Side-chain substitutions in a minibinder against Proteus mirabilis DarP

The starting design is a helical minibinder of 92 residues that cannot be placed with confidence on its target, the dual-action ribosomal maturation protein DarP from Proteus mirabilis.

Target sequence: MAKQPEEWHYLNPEFDNTPLEEEEEEEIIWVSKSEIKRDAEALKKLGTELVELSAQELERVPLDEKLLASIKLAQKVQREARRRQIQYIGKLLRNVDEEPIRQALDKLKNRHNQQILVLHKLEDLRTRLIDGGNEVIEEVVALYPMADRQQLRTLIRNAKKEKEANKPPKSFRLLFQYLKDLSESA

Starting design: MTERERELIRYIEDPELKSLALRLASRLEAFRRAETREEKEEALRLAIRTAIRLQRYFQKYPSEMSKEDRKAIERALRYMAEEIKEYQKELS

In silico complex, binder last:
Amino acid sequence: MAKQPEEWHYLNPEFDNTPLEEEEEEEIIWVSKSEIKRDAEALKKLGTELVELSAQELERVPLDEKLLASIKLAQKVQREARRRQIQYIGKLLRNVDEEPIRQALDKLKNRHNQQILVLHKLEDLRTRLIDGGNEVIEEVVALYPMADRQQLRTLIRNAKKEKEANKPPKSFRLLFQYLKDLSESA
Amino acid sequence: MTERERELIRYIEDPELKSLALRLASRLEAFRRAETREEKEEALRLAIRTAIRLQRYFQKYPSEMSKEDRKAIERALRYMAEEIKEYQKELS
């Protein structure tokens, strides 16, 4: 009696053998209210992550048409409308298998993290080129064999001059861009 | 997956519901095979999430399920929900 889910019997009109709504303590399928709430918050957070993706990144995520359209709408709105749309996306996510979506997001984060590490490495290398000597230039050529030593020396010399003269750091930025171009052609 | 889990799941005819039940059983097996507390905690978290999805499907579409499928899902979920409770106590 008390061990049966009363809500299911409650949903059928003219269901004479259905007792009261005491399904709370019996619940045929057990998952606590706190776990359900925690899951709902996790899906809302997943929805937020999806809305924060670029259009190119979204193409890598396995999303059905309805979910994709809802995410794109959320990207176009702000403040309260955005919040409400994200809540709706969280509701849609309840009905899909989110595991492939999470796997795709993990791959995107890995690629993003690797890109950040490369950029950080290039910034450190630029600083070392300006502060160091010919030894650092040879390190760059070892990393990127297509690097032109004279171009490096010119950019370094000009960046040092800009710094000493308190001028806009044109060559400083060009040096980073050159290093970045080298890393992308490898 | 245990023989009892397999026995209960085999009576589920709806392919989507059966897939979810098999996934739940797989998560519970991952818990039983896990060697660290962290692995056990993760397996259990995923099992609970899968159980929530199955519970929502069961509650959302009661009129679209055959009476036989409703009974099969109910038995399978009740059994595996008790396993979740046992495993939660183990990690408490």
């Amino acid at each position: 009696m008390a061990k049966q889910p009363e809500e299911w019997h409650y949903l059928n009109p003219e269901f004479d053998n259905t007792p009261l709504e005491e399904e709370e303590e019996e619940e045929i399928i057990w998952v606590s209210k706190s776990e359900i709430k925690r899951d709902a918050e996790a899906l809302k957070k997943l929805g937020t992550e999806l809305v924060e993706l670029s259009a190119q990144e979204l193409e890598r995520v396995p999303l059905d048409e309805k979910l994709l359209a809802s995410i794109k709408l959320a990207q176009k709105v702000q403040r309260e409308a955005r919040r409400r749309q994200i809540q709706y996306i969280g509701k849609l996510l309840r009905n899909v298998d989110e595991e492939p979506i999470r796997q795709a997001l993990d791959k995107l984060k890995n690629r993003h993290n690797q890109q950040i590490l490369v950029l950080h490495k290039l910034e450190d290398l630029r600083t070392r080129l300006i502060d160091g000597g010919n030894e650092v230039i040879e390190e760059v050529v070892a990393l990127y064999p297509m690097a032109d030593r004279q171009q490096l020396r010119t950019l370094i010399r000009n960046a040092k001059k800009e710094k000493e003269a308190n001028k806009p750091p044109k060559s400083f930025r060009l040096l980073f861009q050159y290093l970045k171009d080298l890393s992308e052609s490898a | 997956m245990t023989e009892r889990e397999r026995e209960l799941i085999r009576y589920i005819e709806d392919p989507e519901l059966k897939s979810l039940a098999l996934r739940l059983a797989s998560r519970l097996e991952a818990f039983r095979r896990a060697e660290t507390r962290e692995e056990k905690e993760e397996a259990l978290r995923l099992a609970i999430r899968t159980a929530i999805r199955l519970q929502r499907y069961f509650q959302k579409y009661p009129s679209e399920m055959s009476k036989e499928d409703r009974k099969a899902i109910e038995r399978a979920l009740r059994y595996m929900a008790e396993e979740i409770k046992e495993y939660q106590k183990e990690l408490s």

However plausible they appear, all structures and binding effects described here are computed, not measured. Each trial applies one or more substitutions to the baseline, the best design so far. Residues belong to the binder unless identified as the target's.

1. R49->Y, F58->L and R70->V are evaluated together, and this binder is predicted to bind more weakly than the starting design. Positions 49 and 58 lie in helix 3 and position 70 in helix 4. Neither design has a reliable pose, so contacts cannot explain the difference, and the starting design remains the baseline.

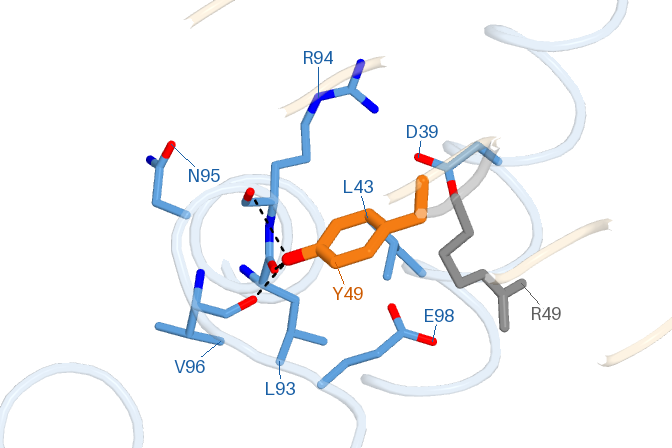
R49->Y with target residues including D39, L43, R94 and E98, showing the old side chain in gray, the new one in orange and the target's residues in blue. Here and below, any dashes link polar atoms that lie close in one sampled model; the description keeps to bonds found in a majority of the models.

2. Carrying L46->K, P62->R and L77->F, the design is predicted to be a stronger binder than the baseline. A defined pose emerges. In helix 3, K46 forms a salt bridge with target E99, and R62 hydrogen-bonds to the backbone of target E26; in helix 4, F77 rests against target W30. Cations suit these acidic stretches and an aromatic ring suits tryptophan, but the contributions cannot be separated. All three substitutions are carried forward.

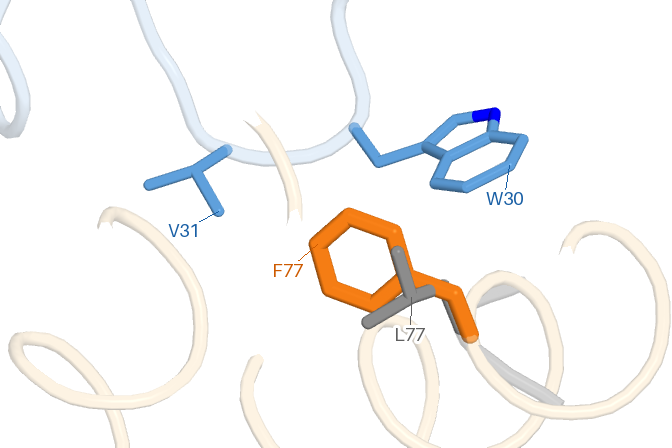
L77->F with target W30 and V31, the old binder laid onto the new pose.

3. The R62->Y variant, built from the baseline, is modelled as the weaker binder. Tyrosine exchanges the hydrogen bond to the backbone of target E26 for one to target E24, and lies against target I28. Meanwhile, Q59 loses its hydrogen bond to the backbone of target I28. A flexible cation may suit this glutamate-rich stretch better than a neutral ring, and R62 stays.

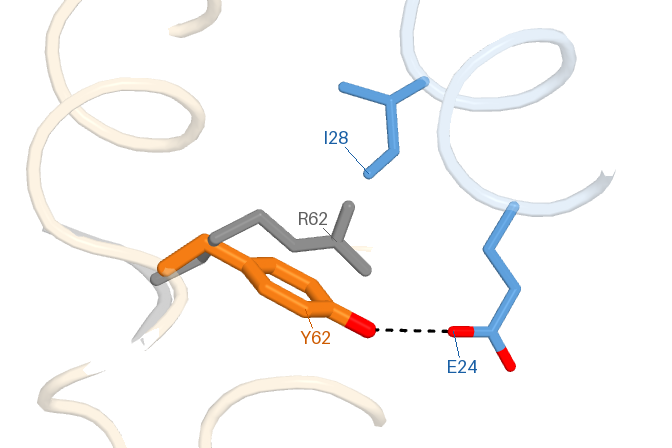
R62->Y with target E24 and I28, the old binder superposed on the new pose.

4. With S63->D and F77->M, the binder is now expected to bind the target more readily. Neither serine nor aspartate at position 63, in helix 3, makes a lasting contact. Methionine keeps the packing against target W30, which L54 now also reaches, perhaps because a flexible chain leaves more room than a ring. Neither substitution is isolated, and both enter the baseline.

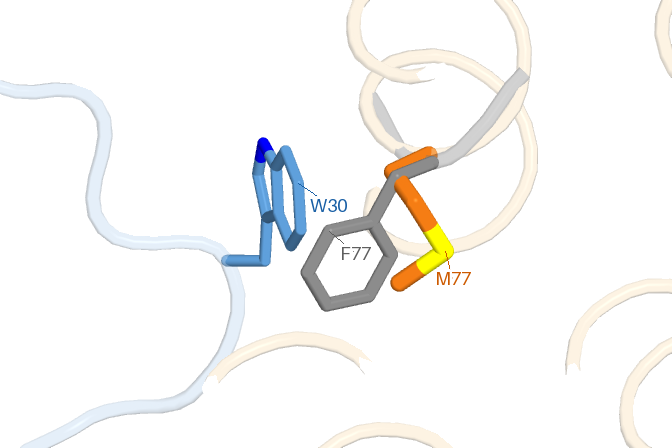
F77->M with target W30, the old binder laid onto the new pose.

5. For A51->L, R53->M and D63->S, all in helix 3, the model expects binding to fall. Alanine only grazes target V31, whereas leucine contacts target W30 and V31, but L54 loses its own contact with that tryptophan. M53 gives up the arginine's marginal contact with target R94, V96 and D97, and position 63 remains disengaged. Crowding around the tryptophan or loss of the positive charge could be responsible. The baseline is unchanged.

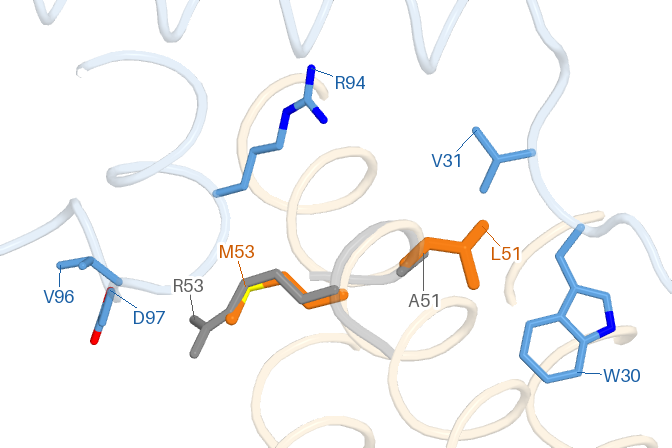
A51->L and R53->M with target W30, V31, R94, V96 and D97.

6. M77->Y is evaluated alone, and its computed binding is weaker than the baseline's. Tyrosine still meets target W30 and adds a hydrogen bond to the backbone of target V31. However, Q55 loses its bond to the backbone of target W30, and A81 its packing on that residue. The larger, polar ring appears to gain its bond at its neighbours' expense, so M77 is retained.

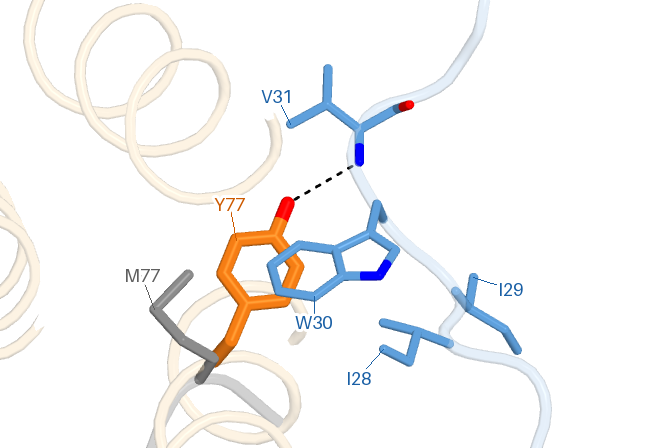
M77->Y with target I28, I29, W30 and V31.

7. Carrying R23->K and D63->S, the design is predicted to be a slightly stronger binder. Lysine at position 23, in helix 2, preserves the arginine's salt bridge with target D97, and the restored serine, like the aspartate, has no stable partner on the target. The contacts do not explain this small gain. Both substitutions are carried forward.

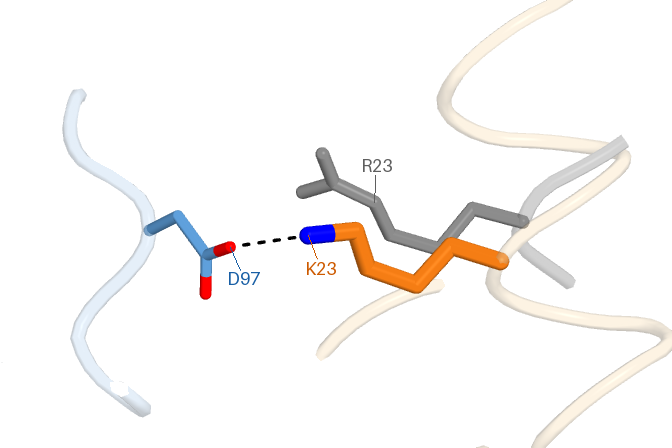
R23->K with target D97.

8. The I73->L variant is modelled as neither stronger nor weaker than the baseline. In helix 4, leucine turns a glancing contact with target W30 into closer packing, and Q59 and R62 gain hydrogen bonds to the target backbone. The salt bridges from K46 to target E99 and from R53 to target D97 are lost, which may offset these gains. I73 stays.

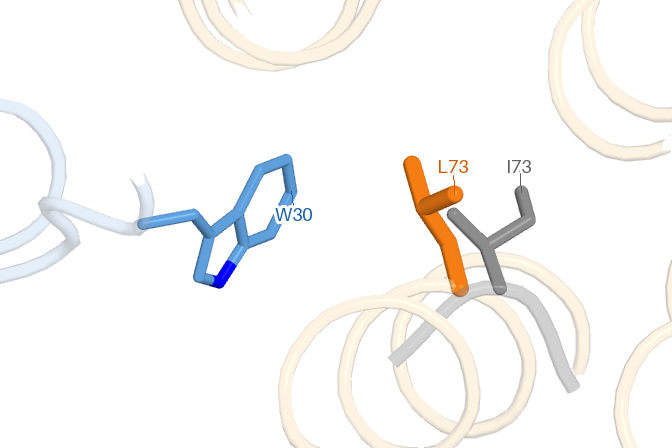
I73->L with target W30.

9. With A51->L and M77->F, the binder is expected to bind less readily. L51 reaches target W30 and V31, where alanine scarcely met the valine, and F77 takes over the methionine's contact with the tryptophan. Along helix 3, I48 and I52 lose their packing on target E35 and I36, respectively, and R49 its bond to the backbone of target L93. The added bulk may disturb the seating of the helix, and neither substitution is kept.

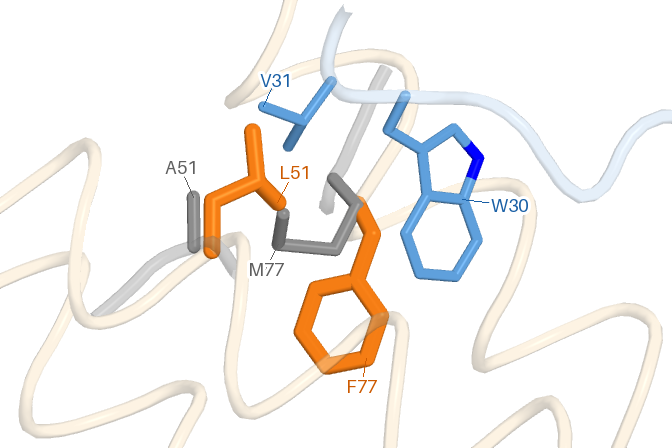
A51->L and M77->F with target W30 and V31.

10. For Q59->L and M77->F, the model expects binding to hold about level. The leucine side chain, in helix 3, cannot reproduce the glutamine's hydrogen bond to the backbone of target I28, while F77 maintains packing on target W30. New contacts from R62 and S63 to target E23, E24 and I28 may compensate for that bond and for lost salt bridges to target D97 and E99. The baseline stands.

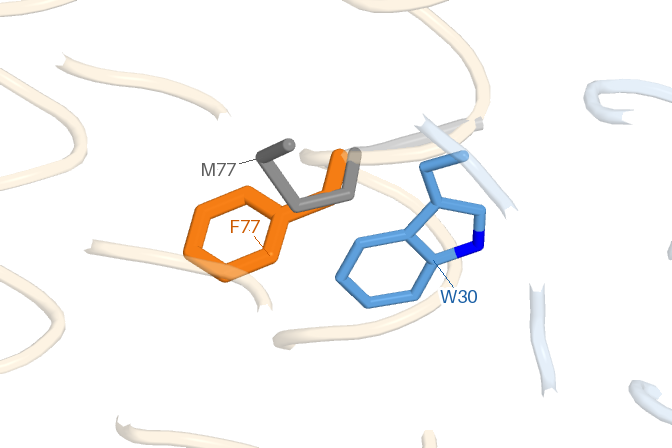
M77->F with target W30, the old binder superposed on the new pose.

11. A51->L, L54->A and M77->F are evaluated together, and this binder is predicted to bind more strongly than the baseline. L51 again meets target W30 and V31, and F77 lies against the tryptophan, from which position 54 in helix 3 largely withdraws. Q55 and Q59 gain packing on target I28. The only difference from trial 9 is L54->A, so in this setting it turns a loss into a gain, presumably by making room for the larger neighbours. All three substitutions are carried forward.

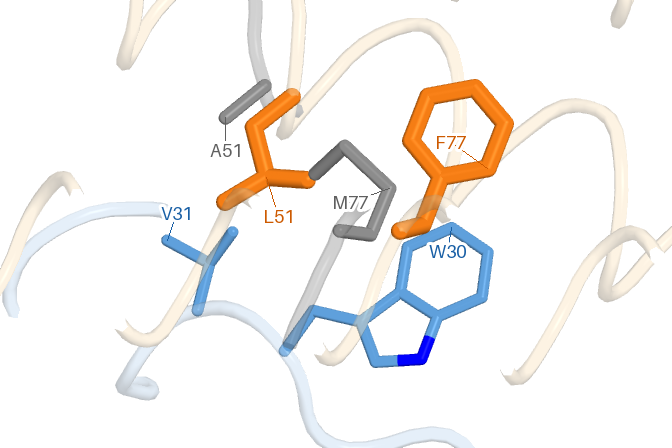
A51->L and M77->F beside target W30 and V31.

12. Carrying K23->H and Q55->W, the design is predicted to be a weaker binder. Histidine, shorter and mostly neutral, loses the salt bridge with target D97. In helix 3, W55 lies against target I29, W30 and I36 but forfeits the glutamine's hydrogen bonds to the backbone of target W30 and V31. Either polar loss could outweigh the new packing, and the baseline is retained.

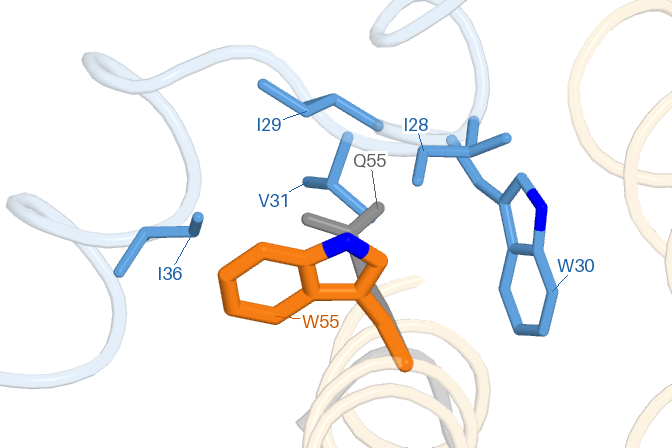
Q55->W with target I28, I29, W30, V31 and I36.

13. The variant with Q55->Y and R78->V is modelled as a far weaker binder than the baseline. It can no longer be placed reliably. In the baseline, R78 in helix 4 only brushes target W30, whereas Q55 both packs against that loop and bonds to its backbone. Losing the glutamine is therefore the likelier cause, although it is not tested alone. Both substitutions are dropped.

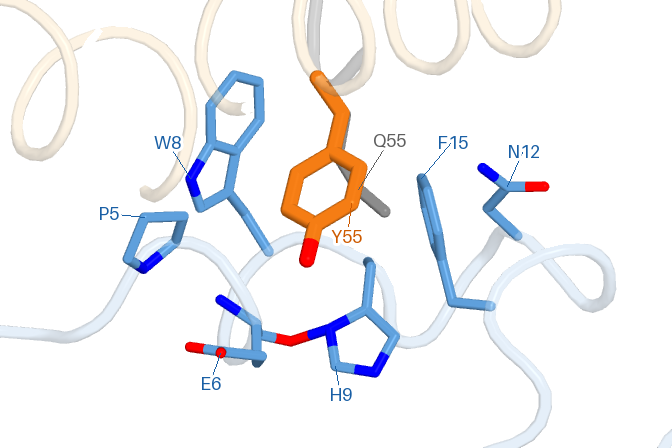
Q55->Y with target P5, E6, W8, H9, N12 and F15, the old binder laid onto the new pose.

14. With L51->M, R62->K and F77->M, the binder is expected to bind much as before. M51 preserves the packing on target W30 and V31, and M77 that on the tryptophan, suggesting some tolerance for flexible nonpolar chains. K62 stays against target I28 but lacks the arginine's bond to the backbone of target E24; a new salt bridge from K67 to target E22 may compensate. The baseline is unchanged.

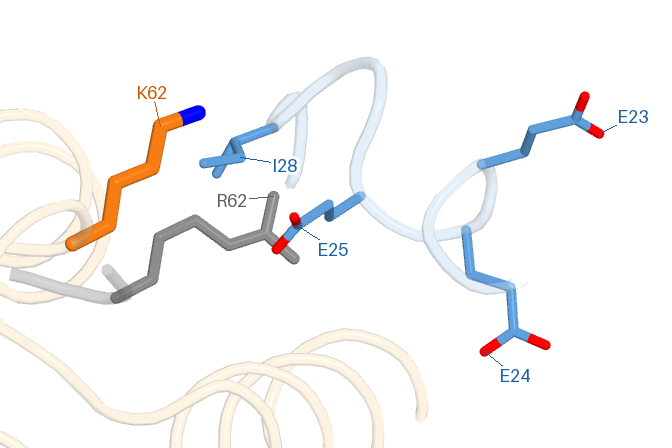
R62->K with target E23, E24, E25 and I28.

15. For I52->M, R53->Y and Q59->D, the model expects binding to fall sharply. In the baseline, these helix 3 positions all engage the target: I52 at target V31 and D39, R53 at target D97, and Q59 at target I28. The variant has no dependable pose. Removing a cation and adding an anion near acidic surfaces plausibly contributes, but no single substitution can be blamed, and none is kept.

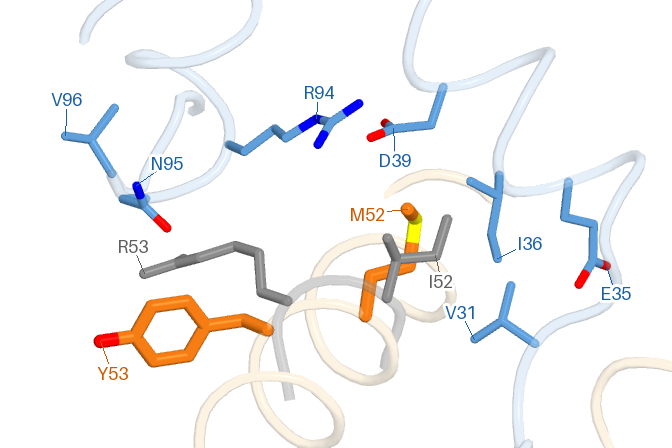
I52->M and R53->Y with target residues including V31, I36, D39, R94 and V96.

16. K46->G is evaluated alone, and the prediction is that it probably binds more weakly than the baseline. Glycine loses both the packing and the salt bridge with target E99. The pose shifts, and R27 replaces R45 as a partner for that glutamate. The lost charge pair and glycine's tendency to loosen helices could each contribute. K46 stays.

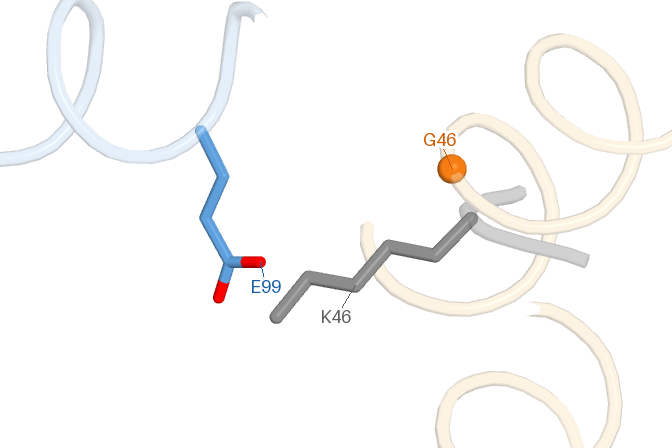
K46->G with target E99.

17. Carrying I52->H, F58->V and K67->Y, the design is predicted to be a weaker binder. H52 trades packing on target V31 and D39 for contact with target I36 and a hydrogen bond to the aspartate. V58 still meets target I28 and W30 with a smaller side chain, and in helix 4, Y67 replaces a salt bridge to target E21 with a hydrogen bond. Reduced nonpolar surface or weaker charge pairing may explain the result. The baseline stands.

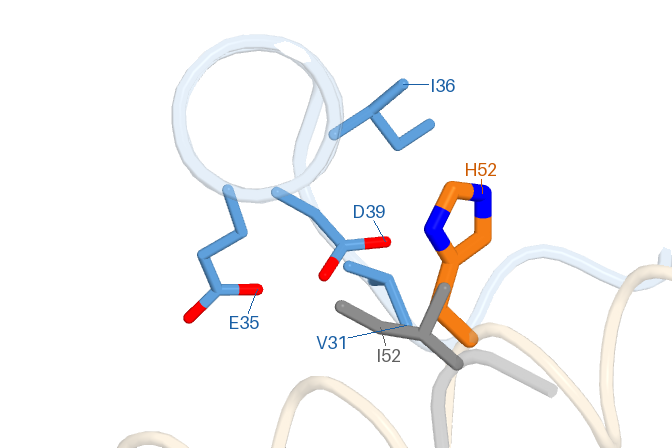
I52->H with target V31, E35, I36 and D39.

18. The R56->F variant, built from the baseline, is modelled as the stronger binder. Arginine at this helix 3 position places its positive charge against that of target R94. Phenylalanine keeps contact with that residue and also reaches target I36. The gain belongs to this substitution, and likely reflects relief of repulsion together with added nonpolar packing. F56 enters the baseline.

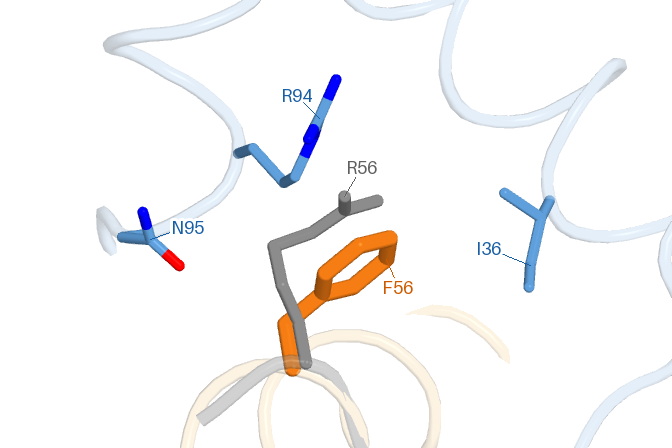
R56->F with target I36, R94 and N95.

19. With R53->M, the binder is expected to bind less readily. The arginine lies along target V96 and D97 and forms a salt bridge with the latter, whereas methionine contacts target W8 instead. F56 also parts from target R94, and Q59 loses its bond to the backbone of target I28. The charge pair seems to help position helix 3, and R53 is retained.

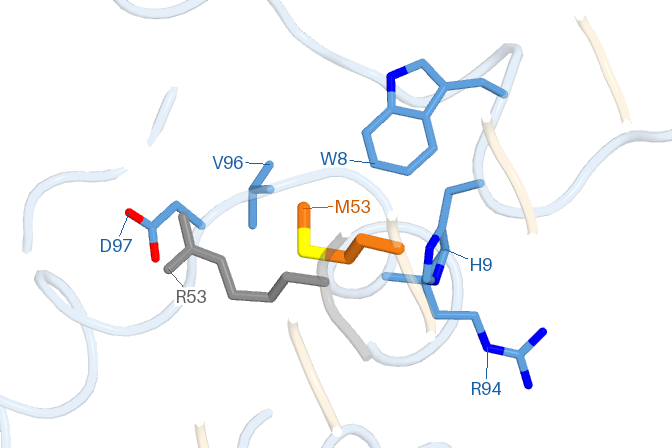
R53->M with target W8, H9, R94, V96 and D97.

The best design overall is that of trial 18, which differs from the start by R23->K, L46->K, A51->L, L54->A, R56->F, P62->R and L77->F. It is predicted to bind far better than the starting design, and its interface is modelled with moderate confidence.

Final design: MTERERELIRYIEDPELKSLALKLASRLEAFRRAETREEKEEALRKAIRTLIRAQFYFQKYRSEMSKEDRKAIERAFRYMAEEIKEYQKELS

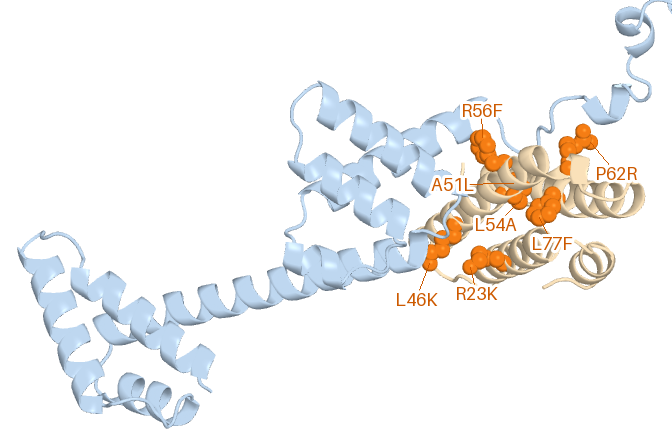
The whole final complex, with the target in pale blue, the binder in pale orange and the side chains that differ from the start as orange spheres.

The predictions favor a binder whose helices 3 and 4 enclose target W30 and its loop with nonpolar side chains, here L51, F58, I73, F77 and A81, with I52 against target V31. Their combined volume appears to matter, since L51 with F77 is favored when position 54 is alanine and disfavored when it is leucine. Position 77 accommodates phenylalanine or methionine, depending on its neighbours, while tyrosine fares worse than methionine. Q55 and Q59 hydrogen-bond to the backbone of the same loop. Both variants lacking Q55 are predicted to be weaker, though each carries another substitution, whereas leucine at 59 is tolerated alongside F77.

Around this core, the predictions favor long cations facing the target's acids: K23 and R53 at target D97, R45 and K46 at target E99, and R49 at target D39 and E98. Single substitutions support R53 and, less certainly, K46, and they favor arginine over tyrosine at 62, near the target's glutamate-rich stretch. Position 56 faces target R94 and I36 and is better served by phenylalanine than by arginine. The predictions thus argue against placing a cation at 56, overfilling the space around target W30, and giving up backbone hydrogen bonds or salt bridges for bulk alone.